A glycine sits in the middle of the binding site on the S1 motif domain of small ribosomal subunit protein bS1 from Rhizobium meliloti. Having no side chain, it leaves room on the target's β-sheet near an asparagine, a glutamate and a phenylalanine.

Target sequence: NAVVSAEVIGVNDGGIEVRLVNHEDVTAFIRRADLSRDRDEQRPERFSVGQTVDARVTNFSKKDRKIQLSIK

Starting minibinder, 79 residues: MVERLKENRYGVPMVLRDRRGREYPLTVLVDRSDLERPRIFYAWKGEPGSSNRVIMRALRRNKRRVRREALREVERFLQ

This is the structural model for those sequences.
């Protein structure tokens, strides 16, 4: 459950896409539900491209090269 | 002009209009890592807060068209 710094690189209605600051080729998608514990703050538009967020790693798959993050 | 950002990722410049006719330039990001289900993201320079809400609302109204146009532009670029 490590916390990492990530930069917002894209936004859509389902969530935000981020790039890990110290791993330039590593990106992840953070779903609306994982943007906050508060349902009213689970809106992707509250984030801007270029913004840095701290997120917790909730799942890591070396085989699939996938990482799951949460801002809760 | 479509720009290749990395191997499976393209930026498509587009302009979106709100209901008042105001124009918002943005980049539609097309991720083709899964060719059966390309993913779409949006990038724009904006201040946190109300302008992001307006842009996202306009995107929701035009989601299907924006996706179709962005994918078409990427296909054209790849020819």
């Amino acid at each position: 459950n490590a916390v990492v710094s990530a930069e917002v690189i894209g936004v859509n209605d389902g969530g935000i896409e981020v790039r890990l600051v110290n791993h330039e080729d590593v990106t992840a998608f953070i779903r609306r539900a994982d943007l906050s514990r508060d349902r009213d703050e689970q809106r992707p538009e509250r984030f801007s491209v270029g913004q840095t967020v701290d997120a917790r790693v909730t799942n890591f798959s070396k085989k699939d090269r996938k990482i799951q993050l949460s801002i809760k | 002009m479509v720009e290749r950002l990395k191997e499976n990722r393209y930026g498509v410049p587009m302009v979106l209009r709100d209901r008042r006719g105001r124009e918002y330039p943005l980049t539609v990001l097309v991720d083709r890592s899964d060719l059966e289900r390309p993913r779409i993201f949006y990038a724009w320079k904006g201040e946190p807060g109300s302008s992001n809400r307006v842009i996202m609302r306009a995107l929701r109204r035009n989601k299907r068209r924006v996706r179709r146009e962005a994918l078409r532009e990427v296909e054209r670029f790849l020819q």

All structures and binding effects described here are predicted by computation, and none is measured.

In the starting design, the binder's fourth strand runs along the target strand holding that glycine, G10. Binder I40 and Y42 make backbone hydrogen bonds to target N12 and V11, while binder F41 covers target G10, N12, E17 and F29. From the binder's first helix, N52, R53, M56 and R60 gather around target E45. This design is the current lead at the outset, and each variant is built on and compared with whichever design holds that place.

## Variant 1: L29F, E47Q, R60H

With L29F, E47Q and R60H, predicted affinity is lower. Binder R60 forms salt bridges with target D13 and E45, whereas binder L29 and E47 only graze the target. A shorter, mostly neutral histidine would probably lose those bridges, but the variant has no reliable bound model in which to check this.

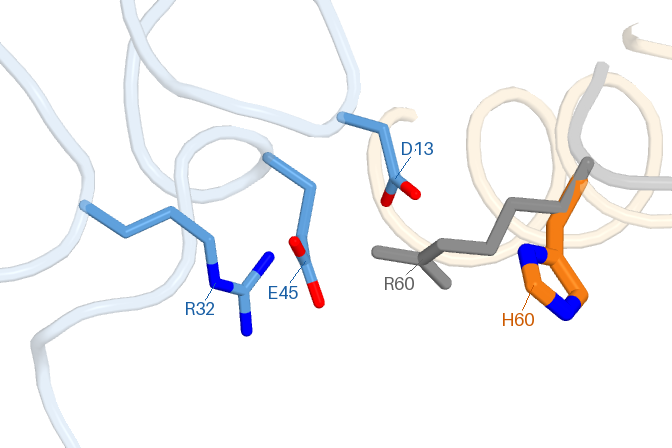
R60H is shown with the old side chain in gray, the new one in orange, and target D13, R32 and E45 in blue. Here and below, any dashes link polar atoms that lie close in one sampled model; the description keeps to bonds found in a majority of the models.

## Variant 2: K6S, V12A, F41L

K6S, V12A and F41L leave predicted affinity about the same, and are not carried forward. Binder positions 6 and 12 make no lasting target contact before or after. Leucine at 41 still rests on target G10, E17 and F29 and exchanges target N12 for V11, suggesting that this patch does not require an aromatic ring.

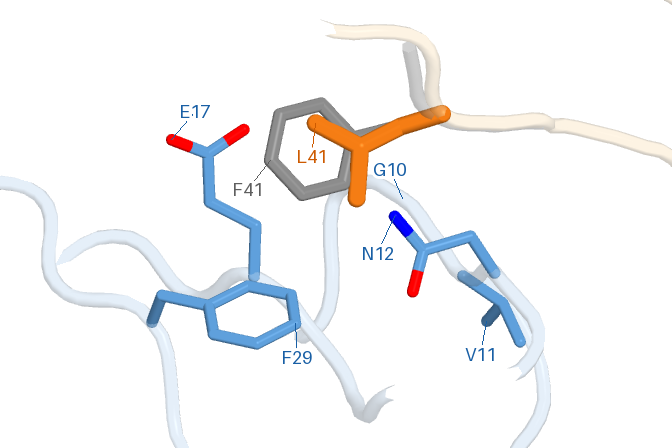
F41L is shown with target G10, V11, N12, E17 and F29.

## Variant 3: Y42N, N52L

Together, Y42N and N52L are predicted to diminish binding greatly. In the current lead, Y42 lies against target N12, and binder N52 hydrogen-bonds to target S48 and the backbone of target E45. Leucine's side chain cannot make those bonds, and asparagine offers less packing surface than tyrosine. Either loss could explain why no convincing complex emerges.

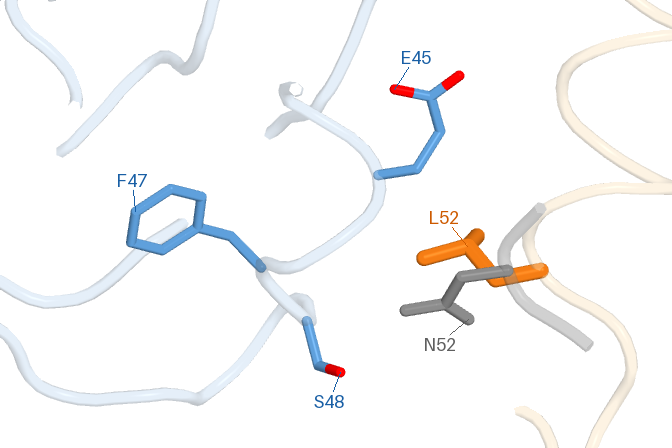
N52L appears beside target E45, F47 and S48.

## Variant 4: R39V, N52V, M56R

Predicted affinity is far lower with R39V, N52V and M56R, and the binder's placement becomes uncertain. Valine removes the hydrogen-bonding amide at 52, and arginine puts a charge where binder M56 lies against target N12 and E45. Binder R39 only brushes target F29, so the helix substitutions seem the likelier causes.

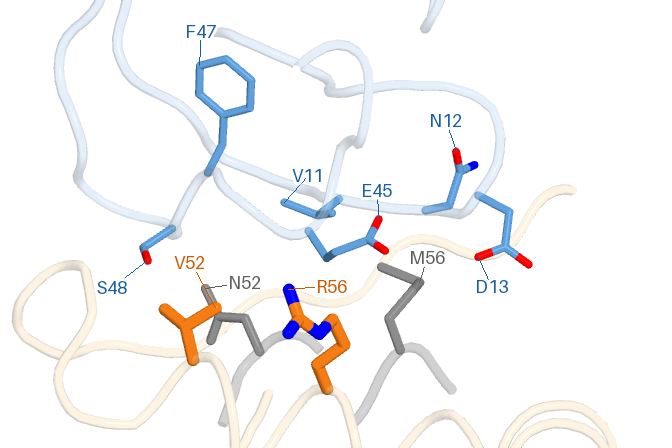
M56R and N52V are shown with target N12, D13, E45 and S48.

## Variant 5: R9N, Y42W, N52G

The combination R9N, Y42W and N52G is predicted to diminish binding sharply. It removes the charge that pairs binder R9 with target E17, enlarges the ring next to target N12, and replaces binder N52 with a residue that tends to destabilize helices. With no dependable bound structure, these effects cannot be separated.

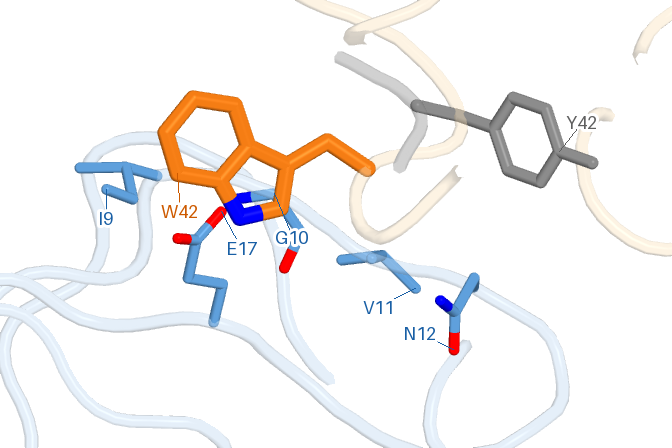
Y42W, laid onto the earlier design's pose, is shown near target G10, V11 and N12.

## Variant 6: D31P, K45R

D31P and K45R are predicted to boost binding greatly. Binder D31 sits close to target E17, one negative charge beside another, and proline removes that pairing without making a steady contact itself. Neither lysine nor arginine at binder position 45 holds onto the target. Elsewhere, binder E7 now lies against target I9 and R19 and forms a salt bridge with the latter. Relief of repulsion is a plausible explanation, though neither substitution is tested alone. Both enter the current lead.

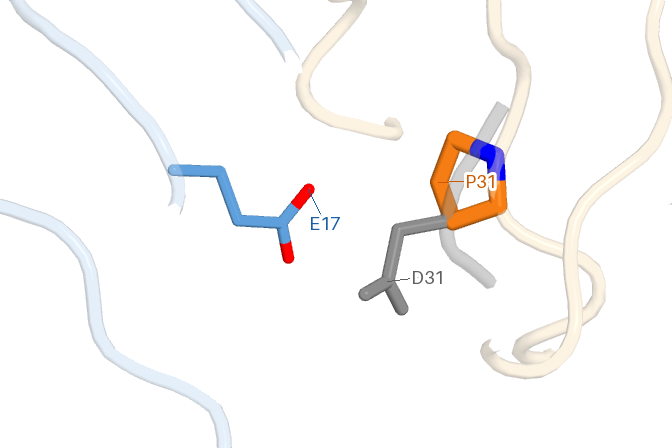
D31P is shown with target E17.

## Variant 7: R9K, R39F, Y42F

With R9K, R39F and Y42F, predicted affinity is much lower, and no clear binding mode is found. In the current lead, R9 both pairs with target E17 and hydrogen-bonds to the backbone of target I9, a double role that lysine may fill poorly. The packing of binder R39 on target F29 may also change, and binder Y42 loses its hydroxyl. The contacts do not single out a cause.

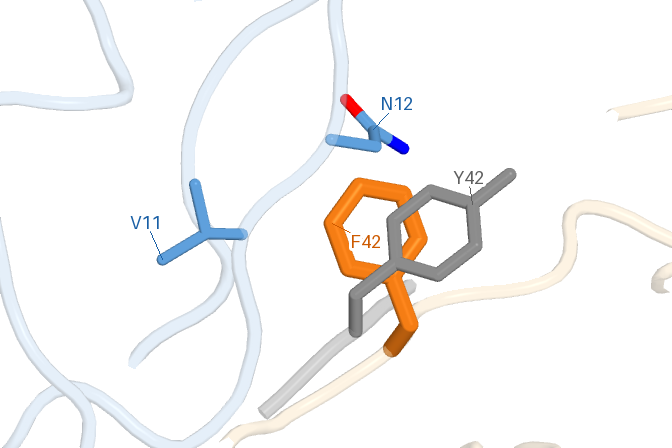
Y42F appears next to target V11 and N12.

## Variant 8: E7P, F41N, M56F

Introducing E7P, F41N and M56F gives far lower predicted affinity. Proline cannot keep the salt bridge to target R19, asparagine replaces the ring over target G10 with a small polar group, and a rigid ring replaces the flexible methionine against target N12 and D13. Three contact regions change at once and the complex cannot be modelled reliably, so no one substitution can be blamed.

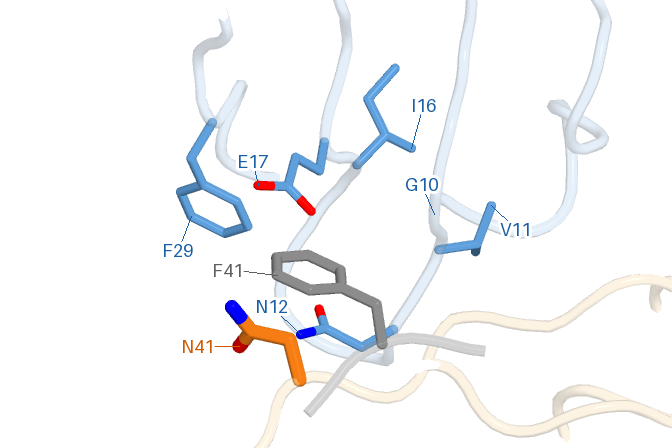
F41N is overlaid on the earlier design's pose, with target G10, N12, E17 and F29.

## Variant 9: R9Y, P31N, W44L

Predicted affinity is higher with R9Y, P31N and W44L, and all three join the current lead. Binder Y9 replaces the salt bridge to target E17 with a hydrogen bond and packing, while binder N31 just reaches the same glutamate. Binder L44 keeps the tryptophan's contact with target V11, adds target E45, and makes a backbone hydrogen bond with target V49. The smaller side chain may let this loop settle closer.

Other contacts shift too. Binder E7 lets go of target I9 and R19, while binder K6 bonds to the backbone of target D25, and binder L29 and R45 meet target I9 and V49, respectively.

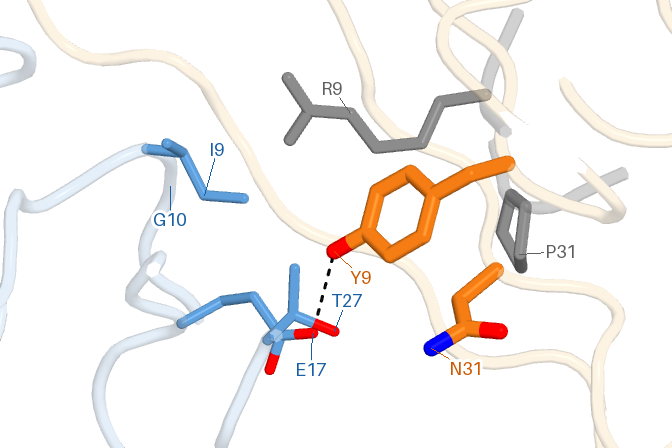
R9Y and P31N are shown with target I9, G10, E17 and T27.

## Variant 10: L29K, R39M, F41R

L29K, R39M and F41R are predicted to diminish binding severely, leaving no well-defined complex. Binder L29 touches target I9, and binder R39 and F41 both touch target F29. Long, charged side chains at 29 and 41 may be costly to bury against these largely nonpolar surfaces, even with target E17 nearby.

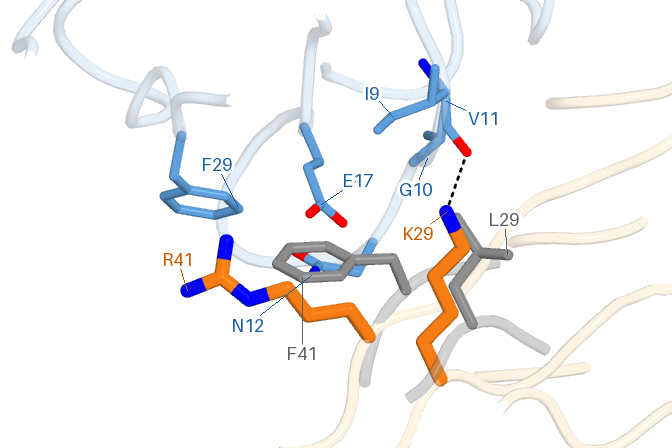
F41R and L29K appear with target I9, G10, E17 and F29.

## Variant 11: R39W, I40T, R45I

Predicted affinity is far lower after R39W, I40T and R45I. The two binder arginines rest on target F29 and V49, and stiffer replacements may not fit the same way. Binder I40 bonds to target N12 through its backbone, which threonine could in principle do too. Without a trustworthy bound model, the cause stays open.

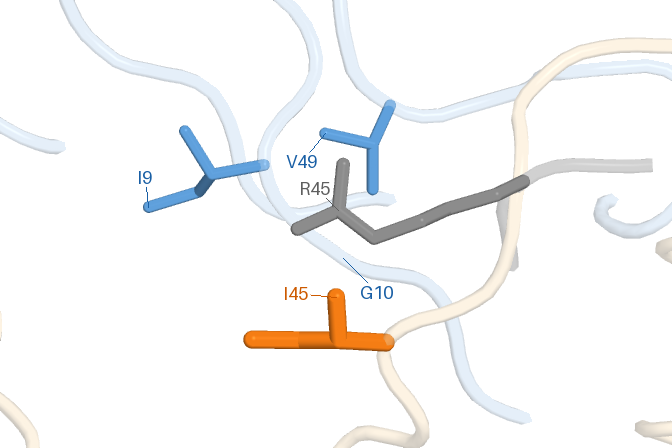
R45I, placed on the earlier design's pose, is shown with target I9, G10 and V49.

## Variant 12: I40V, Y42W

The pair I40V and Y42W is predicted to diminish binding greatly. Both positions keep their backbone hydrogen bonds, and tryptophan adds packing and another hydrogen bond with target V11. Binder Y9 and N31 also gain bonds to target T27 and E17, and only the contact of binder L29 with target I9 is lost. These contacts do not explain the result: an interface can look richer and still fare worse.

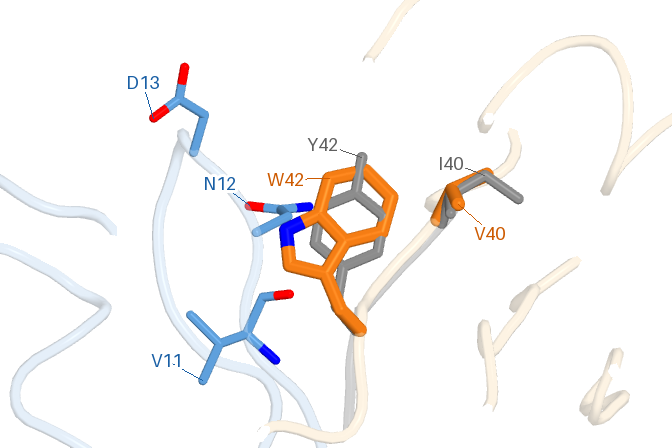
Y42W and I40V are shown along target V11, N12 and D13.

## Variant 13: K6L, R39K, F41N

K6L, R39K and F41N are predicted to boost binding, and the current lead takes on all three. Binder L6 lies against target R19 in place of lysine's bond to the target D25 backbone, and binder K39 keeps the contact with target F29. Binder N41 still covers target G10 but trades the ring's broad packing for hydrogen bonds to target N12 and E17, a sensible match for these polar neighbors.

Binder N31 also bonds to target E17, binder Y9 moves its hydrogen bond to the backbone of target I9, and binder M56 meets target N12, while binder L29 and R45 loosen their packing. F41N also appears in variant 8, so the loss there probably reflects its companion substitutions or the different surrounding sequence.

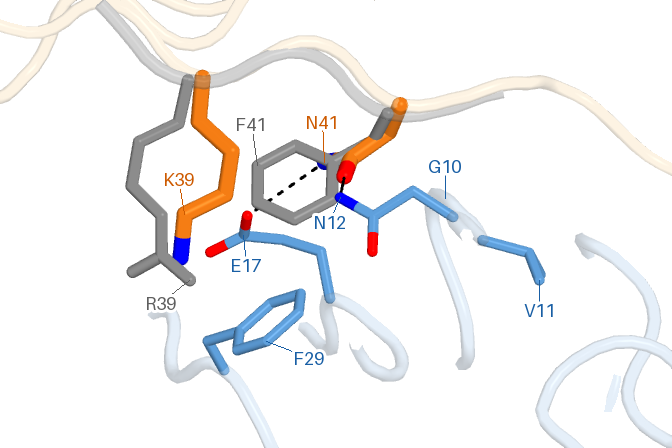
F41N and R39K appear with target G10, N12, E17 and F29.

## Variant 14: Y42H, R45G

With Y42H and R45G, predicted affinity is much lower and the binder has no settled position. Histidine offers target N12 a smaller, more polar ring. Binder R45 only skims target S48 and V49, but glycine could make the loop carrying binder L44 too flexible.

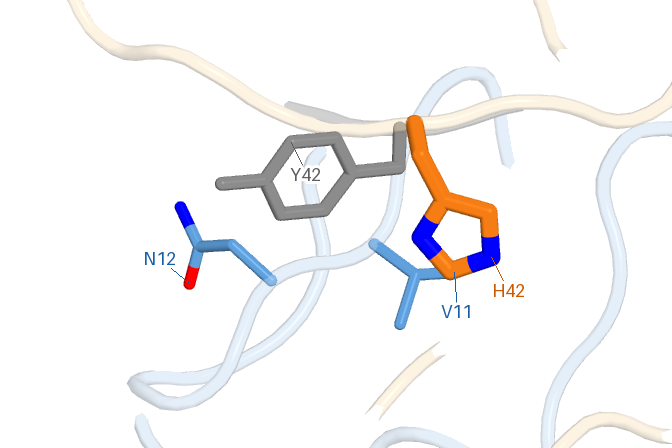
Y42H is superimposed on the earlier design's pose beside target V11 and N12.

## Variant 15: Y9H, L29Y

Combining Y9H with L29Y is predicted to diminish binding sharply. Binder Y9 lies against target I9 and bonds to its backbone, which the shorter histidine may not reach. Tyrosine at 29 could crowd target I9 and G10, where leucine makes only light contact. Both ideas are inferences, since no credible complex is obtained.

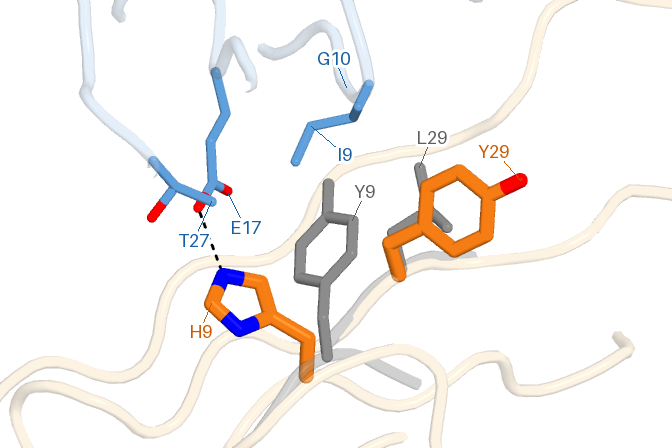
Y9H and L29Y are shown with target I9, G10, E17 and T27.

## Variant 16: L6K, R45H, M56N

Predicted affinity is far lower for L6K, R45H and M56N, with no reliable bound arrangement. Asparagine shortens the side chain that lies on target N12 and D13, while binder position 45 has little contact to lose. Lysine at 6 brings a positive charge toward target R19, but earlier leads carry that lysine, so repulsion alone is a doubtful explanation.

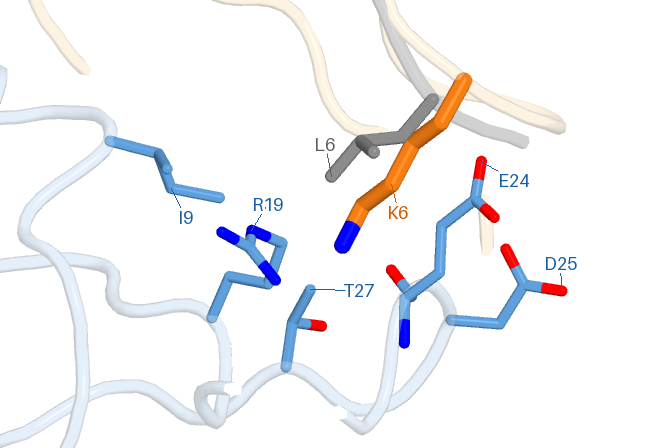
L6K, laid onto the earlier design's pose, appears with target R19, E24 and D25.

## Variant 17: L44F, R53A

L44F and R53A give much lower predicted affinity. Phenylalanine still touches target V11 and E45, but the backbone bond to target V49 disappears. Alanine removes a like-charge pairing with target R43, along with most of the packing on target R43 and E45. Hydrogen bonds from binder I40, G46 and N52 to target N12, S48 and F47 are also lost. New contacts, including a salt bridge from binder R60 to target D13, apparently do not compensate.

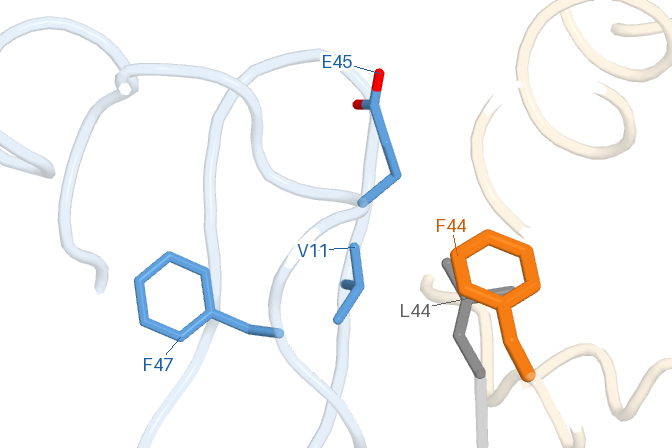
L44F is shown with target V11, E45 and F47.

## Variant 18: Y9A, L29M, N52T

The set Y9A, L29M and N52T is predicted to diminish binding greatly, and the bound geometry is unresolved. Alanine removes the ring that meets target I9, and methionine alters a marginal contact nearby. Binder N52 bonds to target S48 and the backbones of target E45 and F47, a network that the shorter, branched threonine is unlikely to reproduce.

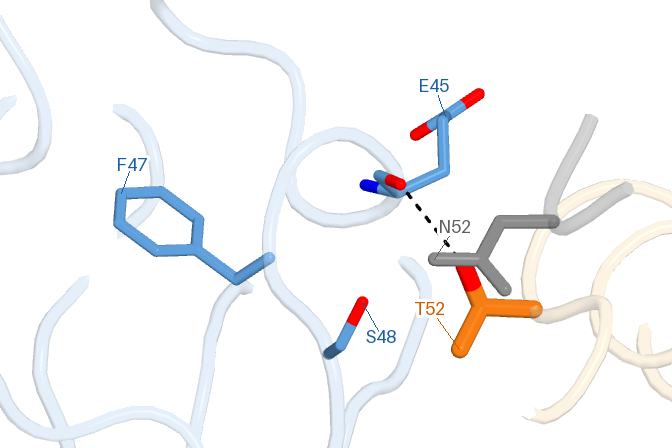
N52T appears beside target E45, F47 and S48.

## Variant 19: L6K, L29K, K63Q

With L6K, L29K and K63Q, predicted affinity is far lower. Two binder leucines become charged, one by target R19 and one by target I9 and G10, and glutamine cannot keep the salt bridge from binder K63 to target D13. Any of these could contribute, and there is no dependable model to distinguish them.

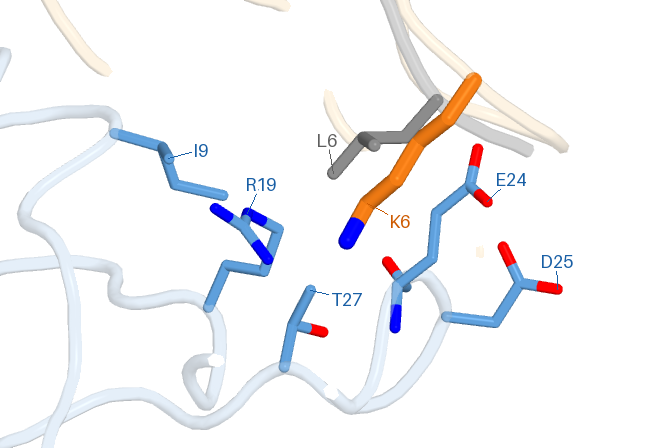
L6K is overlaid on the earlier design's pose near target I9, R19 and D25.

## The final design

The best design overall is variant 13, whose predicted affinity is far higher than the starting design's and whose interface is modelled with confidence. It carries K6L, R9Y, D31N, R39K, F41N, W44L and K45R.

Final sequence: MVERLLENYYGVPMVLRDRRGREYPLTVLVNRSDLERPKINYALRGEPGSSNRVIMRALRRNKRRVRREALREVERFLQ

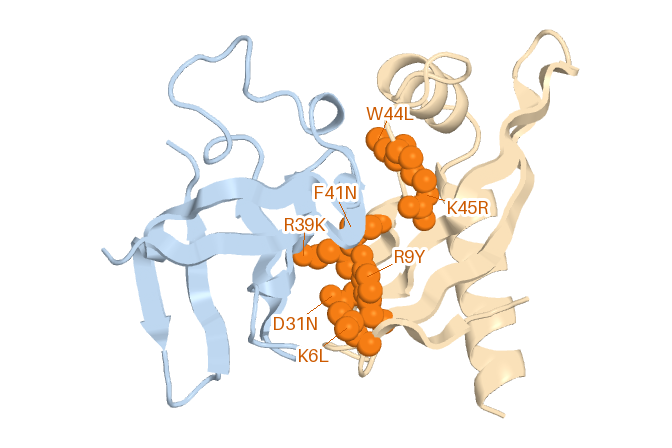
The final complex shows the target in pale blue, the binder in pale orange, and the side chains that differ from the start as orange spheres.

The predictions favor an interface built on backbone hydrogen bonds, from binder positions 40, 42, 44 and 46 to target N12, V11, V49 and S48. Because substitutions always come in groups, the side-chain preferences are inferred. Over target G10, binder position 41 suits an asparagine that bonds to target N12 and E17, though phenylalanine and leucine are also accommodated. Binder position 31 is best left neutral, avoiding an acid beside target E17. Around this center, the favored binder has leucine at 6 against target R19, tyrosine at 9 against target I9, lysine at 39 against target F29, and leucine at 44 against target V11 and E45.

On the binder's helices, the predictions favor asparagine at 52 to bond with target E45, F47 and S48, long side chains at 53 and 56 for packing, and a positive charge within reach of target D13. Every variant that replaces binder L29, Y42, N52 or M56 has lower predicted affinity, so those residues are best kept.